Design review of a minibinder against a phage head-tail adaptor

The binder covers a patch of strands, loops and a little helix on the phage head-tail adaptor, where arginine and lysine side chains lie among polar groups and a phenylalanine. It is an 80-residue minibinder that meets this surface with its first two helices. Every structure and binding outcome here is computed, and none is measured.

Target sequence: MRLHEDFGFFKREKIDDGMGNFYGKWVMKFRTKAAITYRQGSETVQASRLEGKQPAFLSIRRFSSAEDITTDWCCCNMRDTEFDQKTGNFKGAVYNIRAINLEPSNRQYYRLTLEGGVAIG

Starting binder: QSRELYKAFAKDMYEEVNDYLPLTENNLKDFKSVVESILNDASEEYPGISEETVEFFREIIKKGKTPEEIVEELKKIKNQ

The two are predicted to dock like this:
């Protein structure tokens, strides 16, 4: 499989602010090569409100840290989206992960079902 | 297997694992598991690749303790 994209994967972790308070902060767990597939391709890019609700599929290699992915994680294309690891904030598109399955054609890959276009706070 | 197939395989592997540099204790495990994943489907992705070639790369990642050692071996192969 040709994995041309560069995706970062993030988990929201509980951070102690040193004053007895806790807040959620996105933390990068890993980055990996990926292949993204959209239903109907460029139509989702031009659709305004519906673009973010169209499923996208992301294929990544099956490897140790990828086994930890859950539907509470998010991901982004690292070439298109900035991530500030000090603040845990994104600037650009972020994808929710809605499902994790094996690729039907090759068990060496996961197929992730993504929902894109919505900022995750 | 052809020399061109061997070179293509080595180059693609190197490009895929480069994202795990520099290594940490956690990255090393992921690095090795990515390489194992690549090797496990090598015959599908590179029809005609020899079993000897696949086992050669398995030995490199098993023997190598650092990514620099592994990358150096891959570069030698890429340049042949």
């Amino acid at each position: 499989m040709r994995l041309h994209e560069d995706f970062g994967f993030f988990k929201r972790e509980k951070i102690d602010d040193g004053m007895g308070n806790f807040y959620g902060k996105w933390v990068m767990k890993f980055r990996t090569k990926a292949a993204i597939t959209y239903r109907q391709g460029s139509e989702t890019v031009q659709a305004s409100r519906l673009e973010g609700k169209q499923p996208a599929f992301l294929s990544i290699r099956r490897f140790s840290s990828a086994e930890d992915i859950t539907t509470d994680w998010c991901c982004c294309n690292m070439r298109d989206t900035e991530f500030d690891q000090k603040t845990g904030n994104f600037k650009g598109a972020v994808y929710n992960i809605r499902a994790i399955n094996l690729e039907p054609s090759n068990r060496q890959y996961y197929r992730l079902t993504l929902e894109g276009g919505v900022a995750i706070g | 297997q052809s020399r061109e197939l061997y070179k293509a395989f080595a180059k693609d592997m190197y490009e895929e694992v480069n994202d795990y540099l520099p290594l940490t204790e956690n990255n090393l495990k992921d690095f090795k598991s990515v390489v194992e994943s690549i090797l496990n489907d090598a015959s599908e992705e590179y029809p005609g690749i020899s079993e000897e070639t696949v086992e050669f790369f398995r030995e490199i990642i098993k023997k190598g303790k650092t990514p620099e050692e592994i990358v150096e071996e891959l570069k030698k192969i890429k340049n042949q």

Each mutant is made from the baseline, the best design so far, and compared with it. All mutations are in the binder.

1. Ile38Tyr and Asp41Asn alter helix 2, where Ile38 rests on target Arg61, and Asp41 forms a salt bridge with that arginine and hydrogen bonds with target Asn106 and Tyr109. For this mutant, predicted affinity falls relative to the baseline. No reliable bound arrangement emerges. Either added bulk or lost charge beside Arg61 could be responsible.

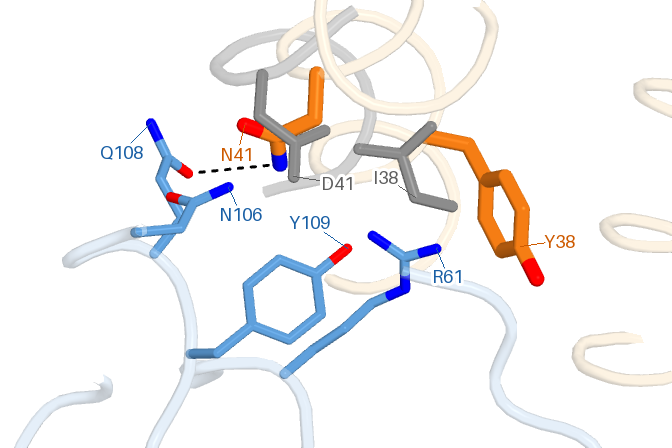
Ile38Tyr and Asp41Asn are shown with old side chains in gray, new ones in orange, and target Arg61, Asn106, Gln108 and Tyr109 in blue. In every panel, a dashed line is a polar contact in that particular model; the text counts only contacts that most of the models share.

2. Glu16Gln replaces a helix 1 residue that lies against target Lys33 and Arg61, forming a salt bridge with the latter. The predicted effect on binding is detrimental. The complex is not modelled with confidence, but glutamine is nearly the same shape as glutamate, which points to the missing charge.

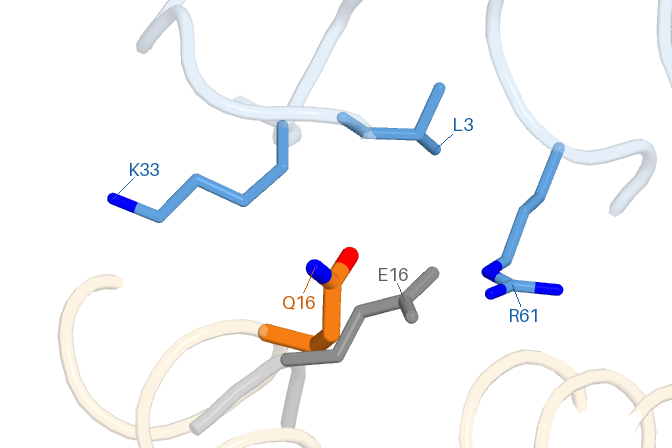
Glu16Gln is shown with target Leu3, Lys33 and Arg61.

3. Ser37Glu changes a helix 2 serine that hydrogen bonds to target Arg61. With this mutation, the binder's modelled hold loosens. Its placement becomes uncertain; possibly glutamate is too long for the site, despite its complementary charge.

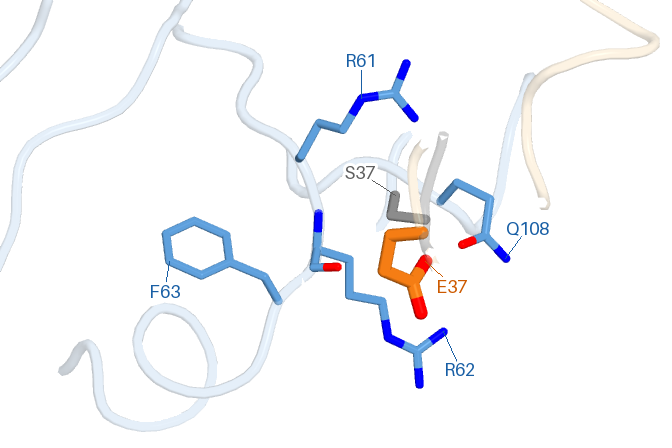
Ser37Glu is overlaid on the baseline pose, with target Arg61, Arg62, Phe63 and Gln108.

4. Ile38Thr alters the helix 2 side chain resting on target Arg61. The mutation is predicted to hinder binding, and it yields no dependable pose. The smaller, more polar threonine probably covers the arginine's hydrocarbon stem less well.

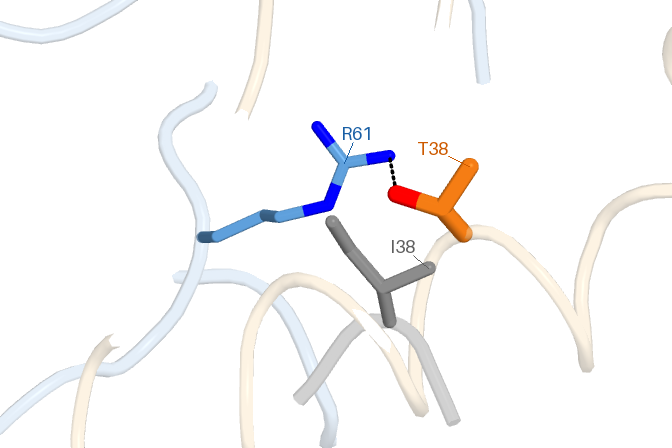
Ile38Thr is shown beside target Arg61.

5. Asp19Glu and Ile77Ala come together. On helix 1, Asp19 forms a salt bridge with target Lys33 but sits near the like charge of target Asp6, while Ile77 on helix 4 has no stable target contact. With the binder so modified, predicted affinity rises sharply, and this becomes the baseline. Glu19 pairs with target Arg2, and binder Glu16 and Leu23 gain packing on target Arg2 and Thr32, respectively. Ala77 makes no lasting contact. The longer acid may reach a new partner while escaping repulsion, although neither mutation is tested alone.

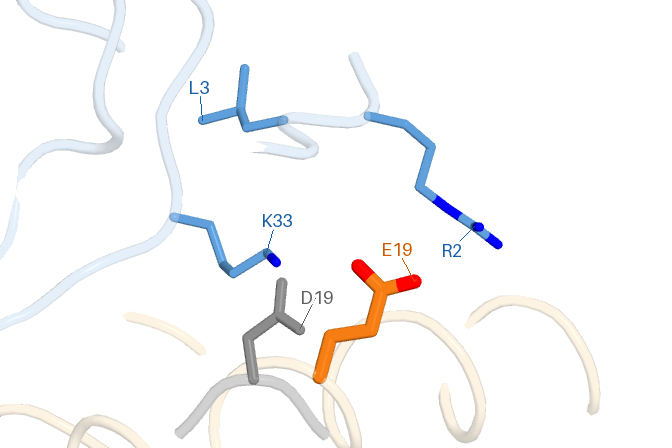
Asp19Glu is shown with target Arg2, Leu3 and Lys33, the earlier binder overlaid on the new pose.

6. Leu23Glu replaces a helix 1 leucine lying across target strand residues Arg31, Thr32 and Lys33. Computed affinity falls far below the baseline. Glu23 forms a salt bridge with Lys33, but it loses the other packing and approaches target Asp6. Repulsion and reduced coverage likely outweigh the ion pair.

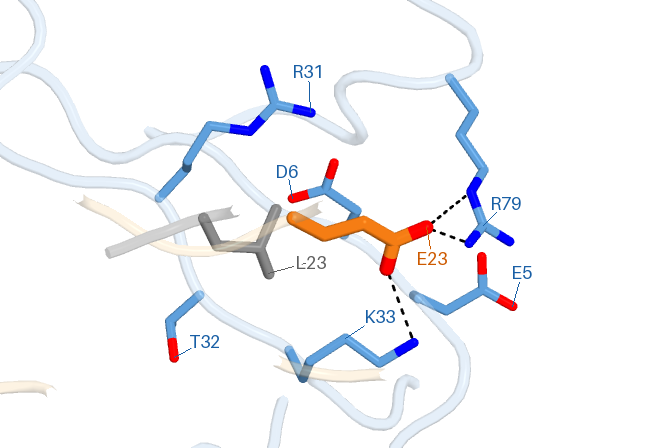
Leu23Glu is shown with target Asp6, Arg31, Thr32 and Lys33.

7. Thr24Met changes a helix 1 residue with no persistent target contact. The predicted effect is strongly favorable, and the mutation joins the baseline. Met24 lies against target Thr32 and Phe63, while binder Ser33 gains a hydrogen bond to the backbone of target Ser64. The long, flexible side chain plausibly fills space that threonine cannot reach, outweighing contacts lost with target Arg2 and Gln108.

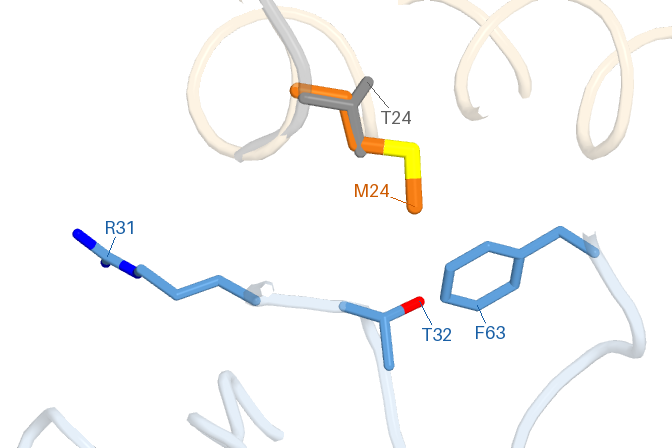
Thr24Met is shown with target Arg31, Thr32 and Phe63.

8. Glu16Leu removes the helix 1 acid that pairs with target Arg61. The binder's hold is expected to loosen. Leu16 finds no stable contact, and together with the glutamine mutant this suggests that the position needs its negative charge.

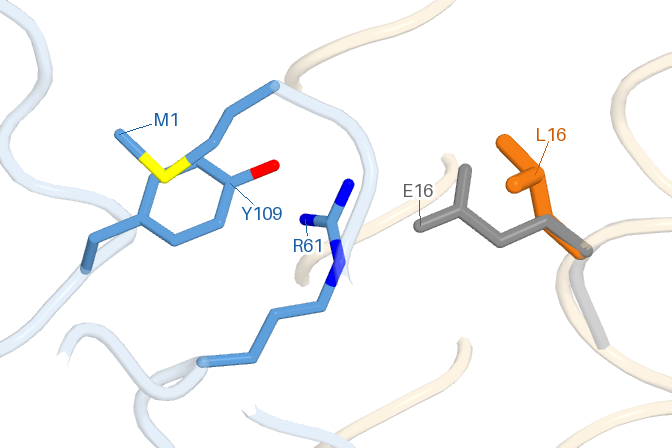
Glu16Leu is shown with target Met1, Arg61 and Tyr109.

9. Val34Phe and Asn40Tyr enlarge two helix 2 residues: Val34 sits against target Phe63, and Asn40 grazes target Gln108. The pair is predicted to hinder binding greatly. Phe34 contacts target Arg61 instead, Tyr40 leans on Gln108, and binder Leu23 and Met24 lose some of their packing. The added bulk may push helix 1 off the target strand, but the two mutations cannot be separated here.

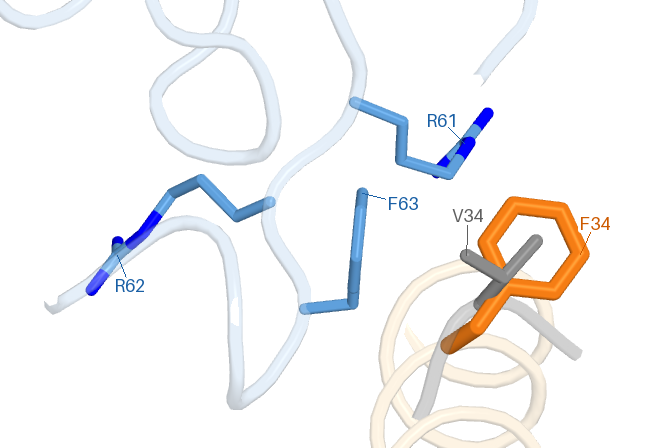
Val34Phe is shown with target Arg61, Arg62 and Phe63.

10. Leu28Ile modifies a helix 2 position that makes no sustained contact with the target. Predicted affinity holds about steady, and the baseline keeps leucine. Isoleucine makes no such contact either, which probably explains the tolerance.

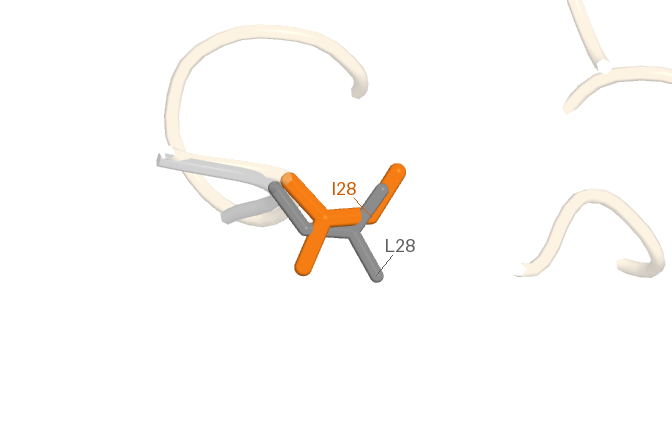
Leu28Ile is shown with no target residue near enough to draw.

11. Val34Phe and Ser37Asp alter helix 2, where Val34 touches target Phe63 and Ser37 hydrogen bonds to target Arg61 and Gln108. For this mutant, predicted affinity falls steeply. There is no trustworthy pose to explain why, though crowding and disrupted hydrogen bonds are both plausible.

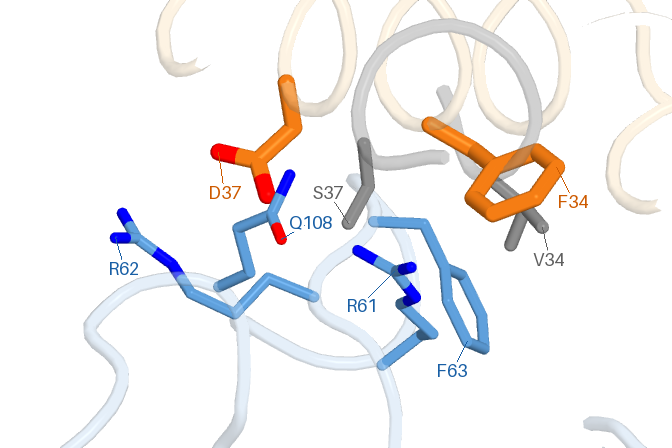
Val34Phe and Ser37Asp are shown with target Arg61, Arg62, Phe63 and Gln108.

12. Leu23Ser shortens the leucine that now covers target Asp6, Arg31, Thr32 and Lys33. The computed effect on binding is detrimental. Ser23 hydrogen bonds to Asp6 and still touches Thr32, but the polar bond apparently cannot replace leucine's broad packing.

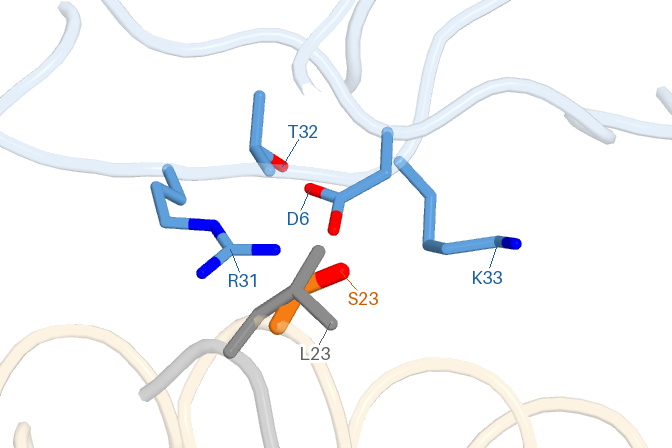
Leu23Ser is shown with target Asp6, Arg31, Thr32 and Lys33.

13. Leu23Asp puts a short acid in place of the same leucine, over target Asp6 and the Arg31 to Lys33 strand. The modelled hold loosens greatly. Asp23 forms salt bridges with Arg31 and Lys33 and bonds to the Lys33 backbone, yet it lies near Asp6, and binder Met24 loses target Thr32. As with glutamate, repulsion and the cost of stripping water from a charge may exceed the gains.

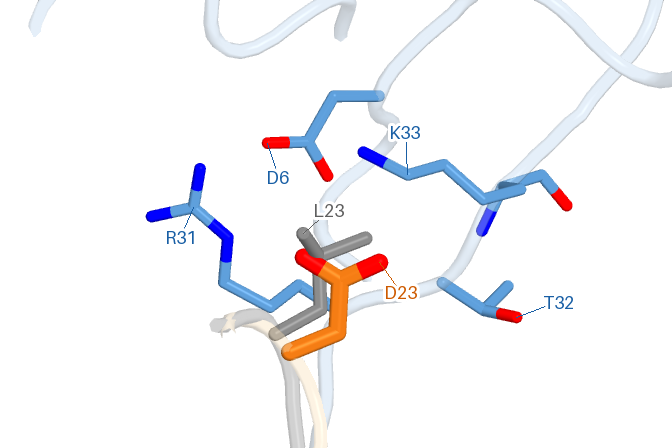
Leu23Asp is shown with target Asp6, Arg31, Thr32 and Lys33.

14. Asn40Ser trims the helix 2 residue that brushes target Gln108. It is predicted to be roughly binding-neutral and is not carried forward. Serine's contact is just as faint, suggesting that this position contributes little in this baseline.

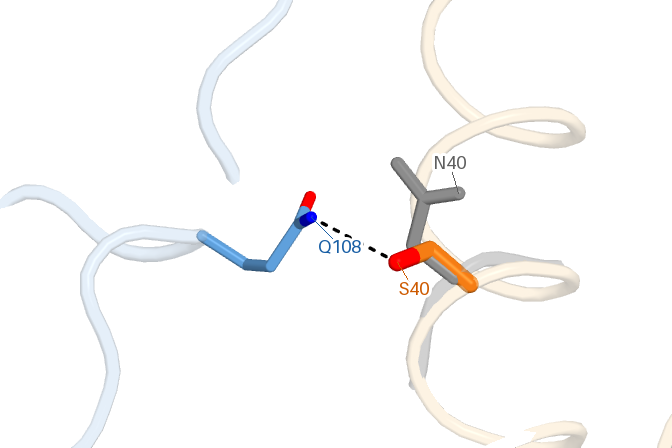
Asn40Ser is shown beside target Gln108.

15. Met24Trp enlarges the helix 1 side chain lying on target Thr32 and Phe63. With the binder modified this way, computed affinity drops sharply. Trp24 keeps both contacts and bonds to the backbone of target Arg31, but binder Leu23 loses target Asp6 and binder Asp41 loses target Tyr109. The rigid ring may shift the surrounding interface.

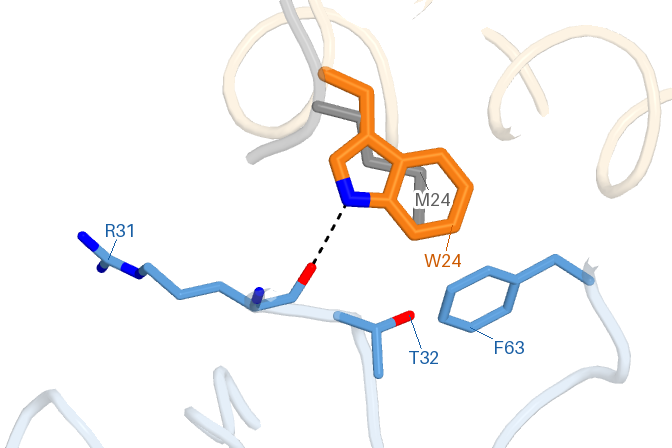
Met24Trp is shown with target Arg31, Thr32 and Phe63.

16. Val34Trp replaces the helix 2 valine against target Phe63. Predicted affinity falls far below the baseline. Trp34 touches both target Arg61 and Phe63, and new polar contacts form elsewhere, but binder Met24, Ser37 and Asp41 lose target Thr32, Gln108 and Tyr109, respectively. This single mutation suggests that room is limited, consistent with both mutants containing Phe34.

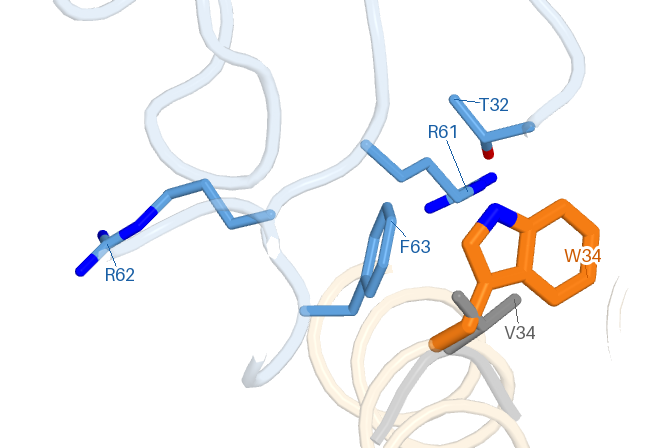
Val34Trp is shown with target Thr32, Arg61, Arg62 and Phe63.

17. Ser33Glu lengthens a helix 2 residue that touches target Phe63 and bonds to the backbone of target Ser64. The predicted effect is favorable, and the mutant becomes the baseline. Glu33 retains those contacts and adds packing and a side-chain hydrogen bond with Ser64, while binder Ser37, Asn40 and Asp41 gain hydrogen bonds to target Gln108. The longer reach may help seat the whole helix.

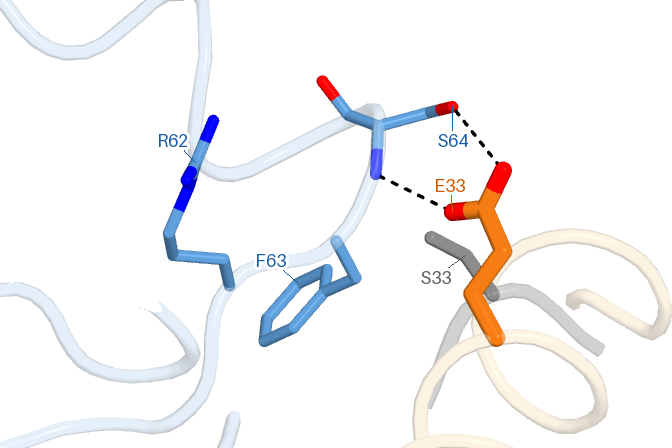
Ser33Glu is shown with target Arg62, Phe63 and Ser64.

18. Glu33Tyr and Asp41His replace two helix 2 acids, the first engaging target Phe63 and Ser64, the second target Arg61, Asn106, Gln108 and Tyr109. The predicted hold loosens greatly. Tyr33 lies along target Arg62 to Ser64 and bonds to target Glu67, whereas His41 only rests on Asn106. Loss of the Asp41 network is a likely cause, though tyrosine may share the responsibility.

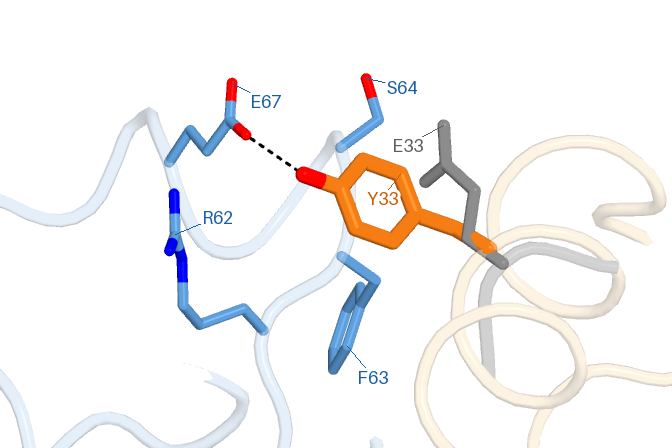
Glu33Tyr is shown with target Arg62, Phe63, Ser64 and Glu67.

The best design is mutant 17, which carries Asp19Glu, Thr24Met, Ser33Glu and Ile77Ala and is predicted to bind far better than the starting binder.

Final binder: QSRELYKAFAKDMYEEVNEYLPLMENNLKDFKEVVESILNDASEEYPGISEETVEFFREIIKKGKTPEEIVEELKKAKNQ

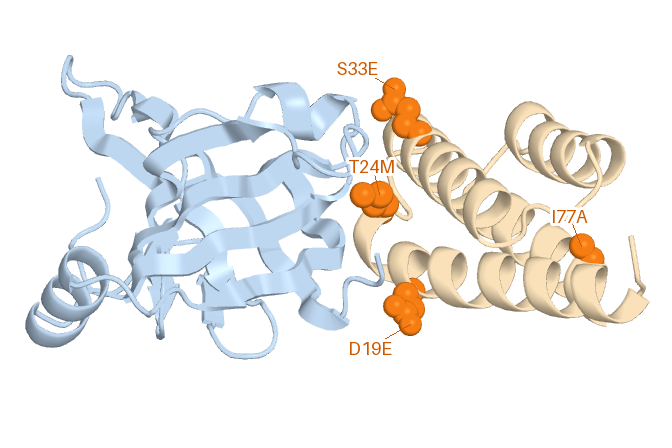
The final complex is shown with the target in pale blue, the binder in pale orange, and side chains that differ from the start as orange spheres.

The predictions favor a binder that surrounds target Arg61 with acids at positions 16 and 41, a small hydrogen-bonding serine at 37 and a nonpolar isoleucine at 38. Over target Thr32 and Phe63, they favor nonpolar side chains of moderate size: leucine at binder position 23, methionine at 24 and valine at 34. Glutamate suits binder position 33, where it reaches target Ser64, and probably 19, where it reaches target Arg2. Binder positions 28 and 40 tolerate the conservative changes tried.

The predictions argue against neutralizing the acids around target Arg61, placing acids at binder positions 23 or 37, putting small polar residues at 23 or 38, and adding large aromatic rings at 24 or 34. On this surface, a new salt bridge or hydrogen bond often fails to improve modelled binding when it comes at the expense of the packing by binder Leu23 and Met24.